Student: The target is a MafI family immunity protein from an unclassified Streptomyces, possibly just one domain of it: MTVRLWNQTCDHLDAARAQLTGLPDIDLSATMEFLEHNELGLAFDCLVDLGDDLDLPLSFWQHLDRAAREMRLYSDALHKPHLTAADFCRHQLSAASERE

The starting nanobody, numbered sequentially, is: EVQLVESGGGLVQPGGSLRLSCAASGRTSITYATGWFRQAPGQEREFVALIRKDRSRTDYSDSAKGRFTISRDNAKNTVYLQMNSLKPEDTGVYFCAAKIRKISEFEYWGQGTQVTVSS

Here is the predicted structure of the unmutated complex.
Amino acid sequence: MTVRLWNQTCDHLDAARAQLTGLPDIDLSATMEFLEHNELGLAFDCLVDLGDDLDLPLSFWQHLDRAAREMRLYSDALHKPHLTAADFCRHQLSAASERE
Amino acid sequence: EVQLVESGGGLVQPGGSLRLSCAASGRTSITYATGWFRQAPGQEREFVALIRKDRSRTDYSDSAKGRFTISRDNAKNTVYLQMNSLKPEDTGVYFCAAKIRKISEFEYWGQGTQVTVSS
Repeated sequence: MTVRLWNQTCDHLDAARAQLTGLPDIDLSATMEFLEHNELGLAFDCLVDLGDDLDLPLSFWQHLDRAAREMRLYSDALHKPHLTAADFCRHQLSAASERE
Repeated sequence: EVQLVESGGGLVQPGGSLRLSCAASGRTSITYATGWFRQAPGQEREFVALIRKDRSRTDYSDSAKGRFTISRDNAKNTVYLQMNSLKPEDTGVYFCAAKIRKISEFEYWGQGTQVTVSS
């Protein structure tokens, strides 16, 4: 991943994070820590976990989808640590698209 | 990169109470959830309670419901297990554990603290 693609990934993850800012009872400290330390796969996982119980707009899942595509998390890799979160994101993106 | 240290175990009579503490240090901001497990001699380790960092949602085993309360003090990076109405079957070593993601194993474990409920 080039430095340019990496910055785009971080921008998408940060955009998704921003949509959670100010929501009551949401703890963003893990997400912020991972973004700050450039652990973008773990930041993605945290955002998916947080969004799991929320009814979030299409744009939240679109940002996560872009990040997942740029990090190639949708690839068929038997032991990829982020595969479960990526699969959930794809499902949520489809569901959100049908509502909008 | 998370270290967990339990305290508060001891000997207590049936019907008594104990409060266990789990002090976390290191990279504590990355935790998704912290929980308690227990293990009696010759038994498999079993889940007792869990508290999520996000929205402080809790989950309890059937044996803990109504008797035990898990809570957290974010300022002290400490999770507590208040155990009331203790029974001899609650005897065992209680372990604090933490996980980074919702769907993952517990990755960080404490050394355990002994709880003995005996007449």

Tutor: All structures and binding changes here come from computed predictions of each variant's interface, not from measurements.

Student: Would Ser29Lys + Arg101Val leave binding unaffected?

Tutor: No, predicted binding drops sharply, and the complex has no reliable arrangement. In CDR1, binder Ser29 hydrogen-bonds to target Glu33 and the Ala30 backbone. In CDR3, binder Arg101 forms a salt bridge with target Asp45 and a hydrogen bond to the Pro81 backbone. Valine can make neither side-chain bond, though either edit could be responsible.

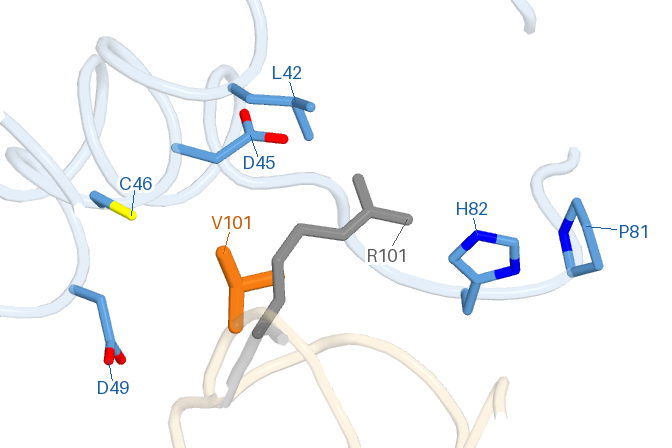
Arg101Val near target Asp45, Asp49 and Pro81, with the old side chain gray, the new one orange and target residues blue. Only one of the repeated predictions is pictured each time, with dashes for its possible hydrogen bonds; the discussion ignores those that don't recur across predictions.

Student: How does Arg27Lys + Ser29Asp + Ile103Thr compare with the current lead, our starting design?

Tutor: It is predicted to bind far more weakly, with no dependable placement. Binder Arg27 bridges target Glu33 and Glu39, which lysine may span less well. Aspartate at binder position 29 could repel target Glu33, and threonine offers less nonpolar surface than binder Ile103 presents to target Thr84.

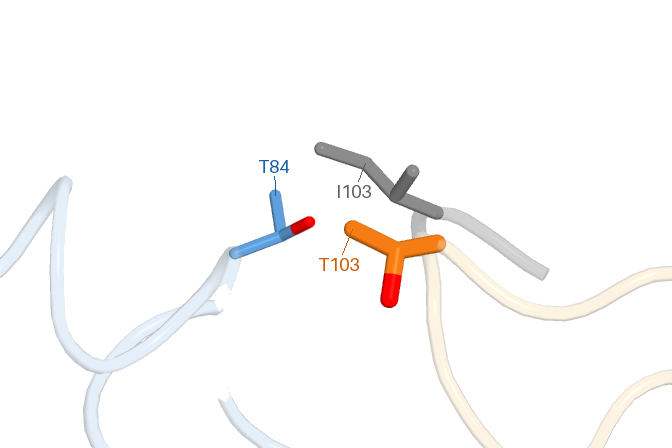
Ile103Thr beside target Thr84, overlaid on the earlier design's pose.

Student: Is binding worse or better with Ser29Thr + Ile30Leu + Arg52Lys?

Tutor: Much worse, the prediction says, and the docking becomes uncertain. Binder Ile30 rests against target Glu33 and Phe34, while Arg52 in CDR2 pairs with target Asp53. All three edits preserve the general chemistry, so shape or reach probably matters somewhere among them.

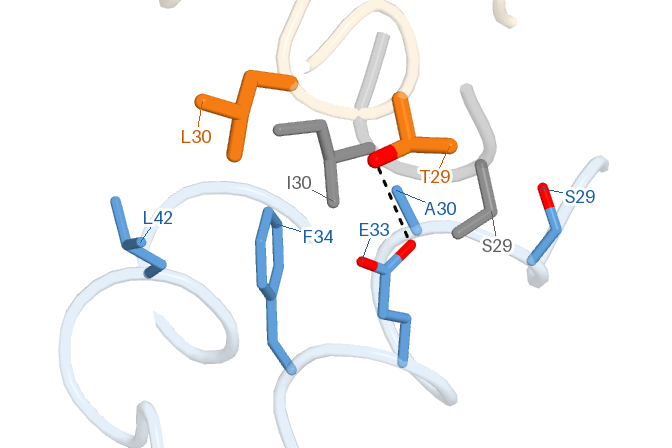
Ser29Thr and Ile30Leu near target Ala30, Glu33 and Phe34.

Student: Does Tyr32Phe outperform the current lead?

Tutor: No, it is predicted to be on par, so the lead stays. Either ring only grazes target Asp49, suggesting the hydroxyl adds little. Elsewhere, binder Asp54 loses a hydrogen bond to the target's Asp27 backbone without evident cost.

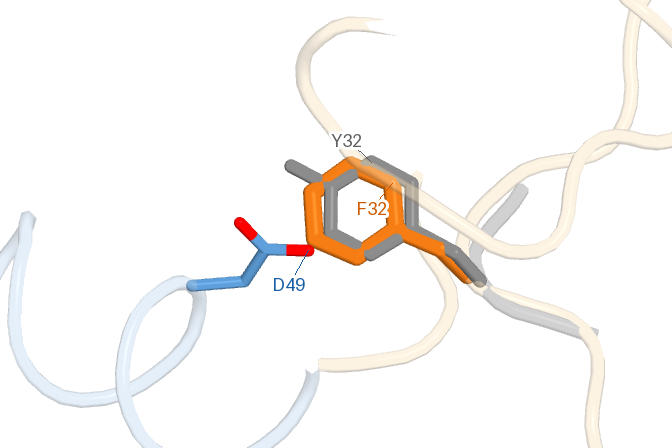
Tyr32Phe beside target Asp49.

Student: Where does Arg27Thr + Asp54Lys land relative to the current lead?

Tutor: Far below it in predicted binding, with no trustworthy pose. Threonine cannot replace binder Arg27's salt bridges to target Glu33 and Glu39. Binder Asp54 lies against target Leu50 and bonds to the Asp27 backbone, where a longer, oppositely charged lysine may fit poorly.

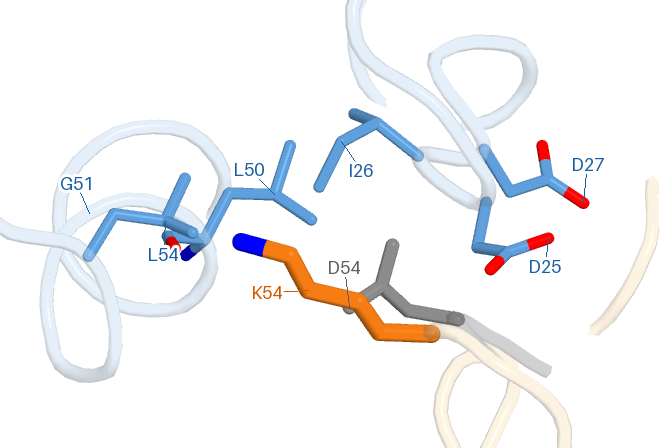
Asp54Lys near target Asp27 and Leu50, overlaid on the earlier design's pose.

Student: Is it true that Arg101Val alone leaves binding unchanged?

Tutor: No, computed binding falls steeply and the placement is unresolved. In the starting design, then, this edit is damaging by itself, plausibly because the arginine's bonds to target Asp45 and Pro81 help hold CDR3 in place.

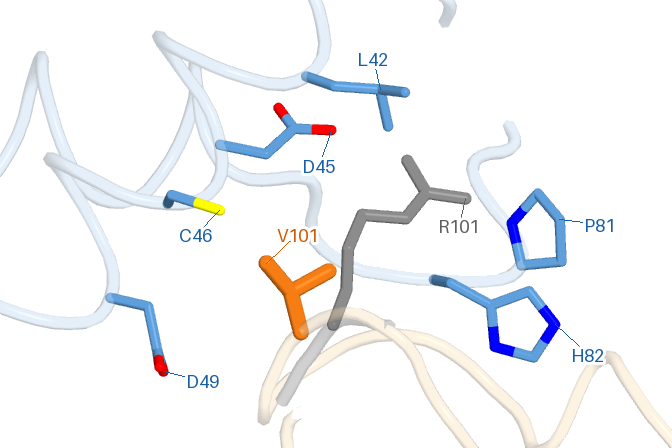
Arg101Val among target Leu42, Asp45, Asp49 and Pro81.

Student: Describe how Arg27Lys + Ile30Val + Ile103Leu binds compared with the current lead.

Tutor: Much more weakly, by prediction, and without a convincing pose. Lysine may weaken the binder's hold on target Glu33 and Glu39, and the smaller valine may cover target Phe34 less well. Leucine reshapes the side chain facing target Thr84, but its own effect is hidden here.

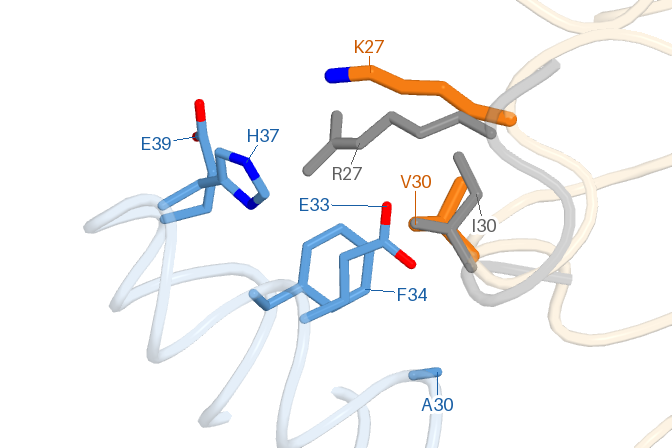
Ile30Val and Arg27Lys near target Glu33, Phe34 and Glu39.

Student: Does Ser56Val + Arg101Val make binding worse or better?

Tutor: Far worse in the prediction, with the pose in doubt. Binder Ser56, in CDR2, has no lasting contact to lose. The likelier cause is removing the arginine from target Asp45, as when that edit stood alone.

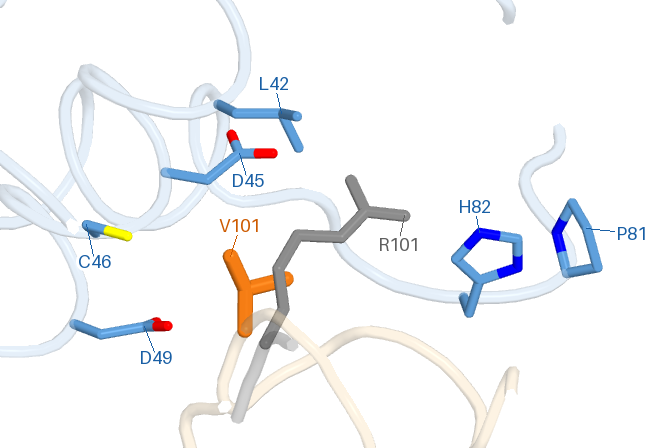
Arg101Val facing target Asp45, Cys46 and Pro81.

Student: Is it correct that Lys102Pro outperforms the current lead?

Tutor: No, it is predicted to underperform, and its placement is unclear. Binder Lys102 forms a salt bridge with target Asp52 and lies along Asp49, hydrogen-bonding to it through the lysine's backbone. Proline lacks both the charge and a backbone NH, and may also bend CDR3.

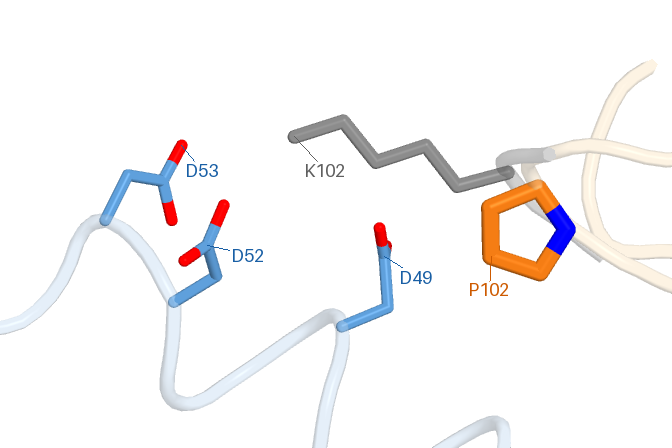
Lys102Pro near target Asp49, Asp52 and Asp53.

Student: Where does Ser56Val alone land?

Tutor: Above the current lead in predicted binding, so it takes over. Valine packs against target Asp25, a contact binder Arg55 gives up; even an acidic residue has carbon atoms to rest on. The neighbors adjust too: binder Lys53 trades packing for a salt bridge with target Asp27, Asp54 now bonds backbone to backbone with that residue, and Tyr32 settles against target Asp49. The gain may come from this whole adjustment.

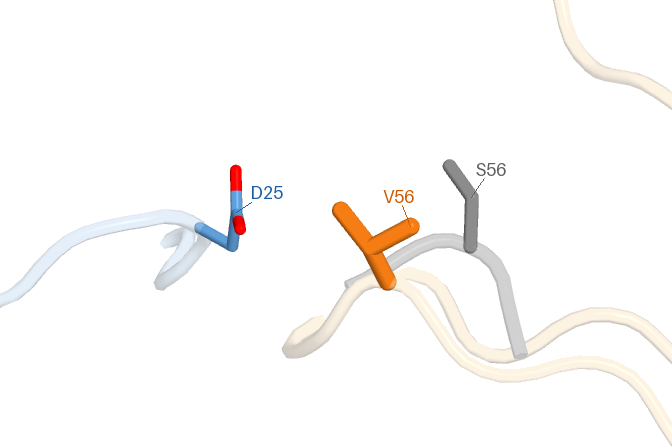
Ser56Val beside target Asp25.

Student: Would adding Arg52Leu + Asp54Ala leave binding unaffected?

Tutor: No, predicted binding drops heavily, leaving no credible arrangement. Leucine cannot keep binder Arg52's salt bridge to target Asp53. Alanine could retain the backbone bond to target Asp27 but offers less to pack against Leu50. Their shares cannot be separated.

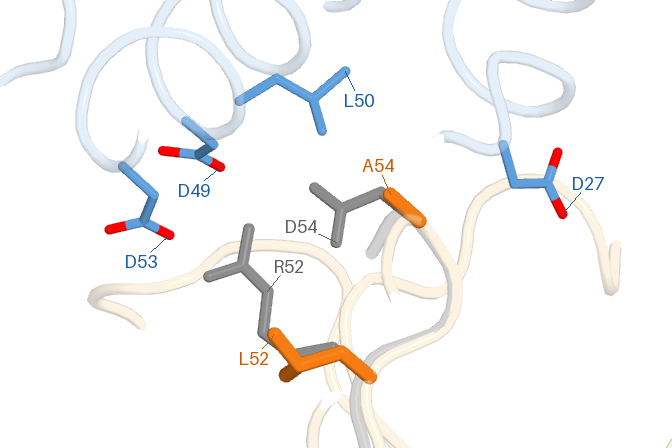
Asp54Ala and Arg52Leu near target Asp27, Leu50 and Asp53.

Student: How does Tyr32Phe + Arg55Ile + Arg101Val compare with the current lead?

Tutor: It is predicted to bind more tightly and becomes the lead, keeping Val56. Binder Phe32 stays against target Asp49. Binder Arg55 touched target Leu50 and Leu54 and paired with Asp53; isoleucine simply packs against Asp53. Binder Val101 still meets target Asp45 but loses the salt bridge, which had shifted to Asp49, while binder Ile100 regains contact with target Phe34.

Arg101Val was harmful before, even alongside Ser56Val, so its effect seems to depend on the edits at 32 and 55. The contacts do not explain why, and no single edit earns the credit.

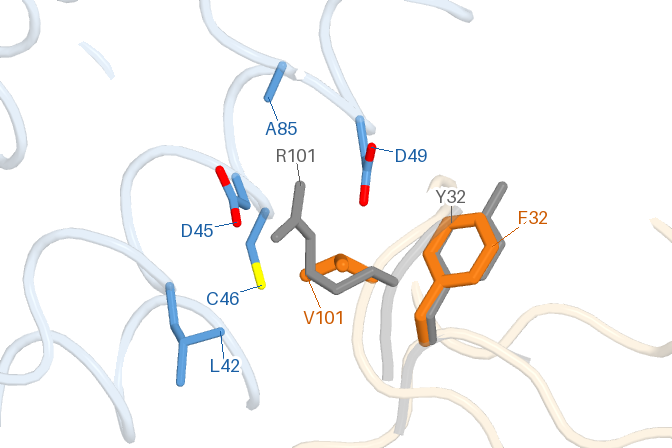
Arg101Val and Tyr32Phe near target Leu42, Asp45 and Asp49.

Student: Is binding worse or better with Arg27Leu + Arg52Ser + Ile103Leu?

Tutor: Predicted to be much worse, with no settled pose. The binder loses the charges that pair with target Glu33, Glu39 and Asp53. That seems a likelier cause than the modest change of shape beside target Thr84.

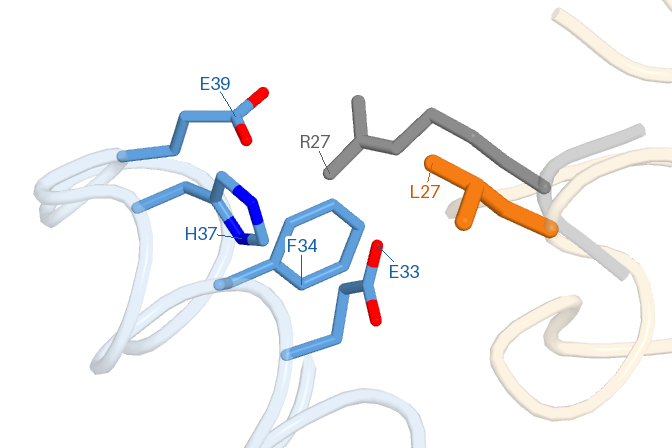
Arg27Leu near target Glu33, His37 and Glu39, overlaid on the earlier design's pose.

Student: Does Ile30Met + Lys53Arg beat the current lead?

Tutor: No, its computed binding falls far short. Binder Met30 keeps target Phe34 but loses Glu33. Binder Lys53 had a salt bridge to target Asp27 and a hydrogen bond to target Ser29, whereas arginine just leans on target Ala30. Binder Val56 gains a backbone bond to target Asp25, but binder Arg27, Ser29 and Ile100 lose contacts with target Glu33, Ala30 and Phe34, respectively. The grip on that helix appears to loosen.

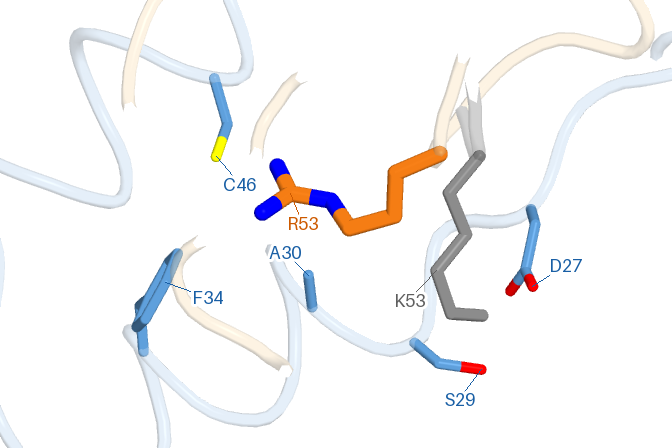
Lys53Arg near target Asp27, Ser29 and Ala30.

Student: Where does Lys53His + Ile103Leu land?

Tutor: Above the current lead, according to the prediction, and both edits carry forward. Binder His53 gives up lysine's two bonds and only brushes target Asp27, so those bonds appear dispensable. Binder Leu103 meets target Thr84 as isoleucine did. These contacts do not account for the gain, and either edit may supply it.

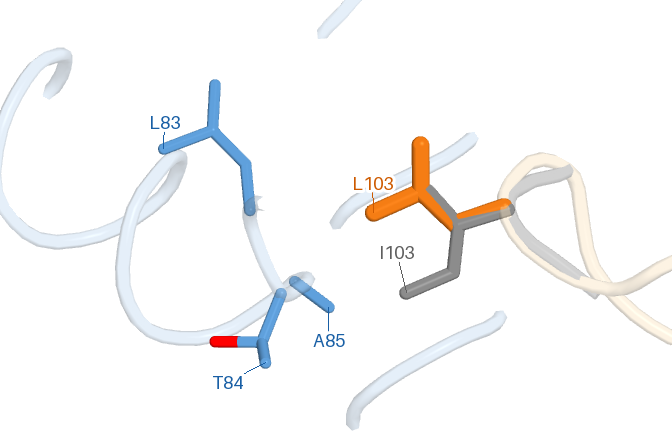
Ile103Leu beside target Leu83, Thr84 and Ala85.

Student: Is it true that Ser29Arg leaves binding unaffected?

Tutor: Yes, predicted binding is essentially unchanged, so the lead stays. Binder Arg29 keeps the backbone bond to target Ala30 and replaces serine's hydrogen bond to Glu33 with packing there and salt bridges to Glu33 and Glu36. However, binder Ile30 loses its contact with target Glu33. That loss, or the cost of stripping water from charged groups, may offset the new bridges.

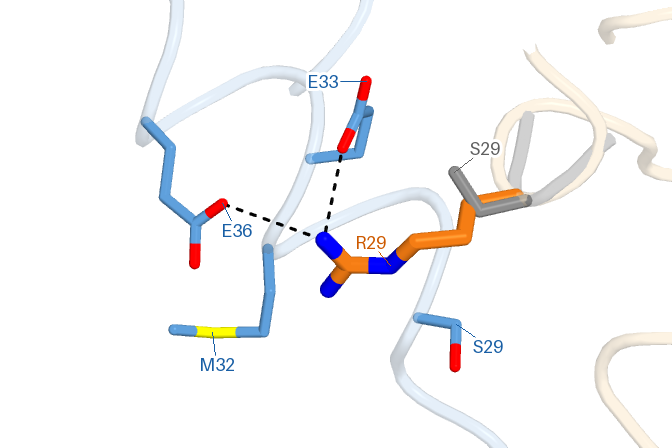
Ser29Arg near target Met32, Glu33 and Glu36.

Student: Which design is best overall?

Tutor: The one carrying Tyr32Phe + Lys53His + Arg55Ile + Ser56Val + Arg101Val + Ile103Leu. It is predicted to bind far better than the start, with a confidently modelled interface.

Its sequence is: EVQLVESGGGLVQPGGSLRLSCAASGRTSITFATGWFRQAPGQEREFVALIRHDIVRTDYSDSAKGRFTISRDNAKNTVYLQMNSLKPEDTGVYFCAAKIVKLSEFEYWGQGTQVTVSS

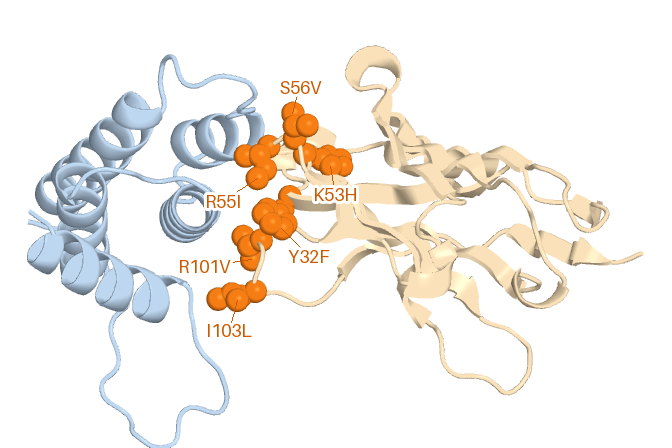
The final complex, with the target pale blue, the binder pale orange and side chains that differ from the start as orange spheres.

Student: What does this target want from a binder?

Tutor: The predictions favor positive charges at particular points on its acidic surface: binder Arg27 against target Glu33 and Glu39, Arg52 and Arg57 against target Asp53, and Lys102 against target Asp49, Asp52 and Asp53. Backbone bonds run from binder Ser29 to target Ala30 and from binder Asp54 to target Asp27.

Around these, they favor nonpolar packing: binder Ile30 and Ile100 on target Phe34, Val56 on target Asp25, and Leu103 on target Thr84. Binder Phe32, Ile55 and Val101 suit target Asp49, Asp53 and Asp45 as a set.

They argue against proline at binder position 102, and against Val101 without its companion edits. Every design altering binder Arg27, Ile30, Arg52 or Asp54 is predicted to bind far worse, though each includes other edits. Extra salt bridges do not guarantee better predicted binding, even on so acidic a target.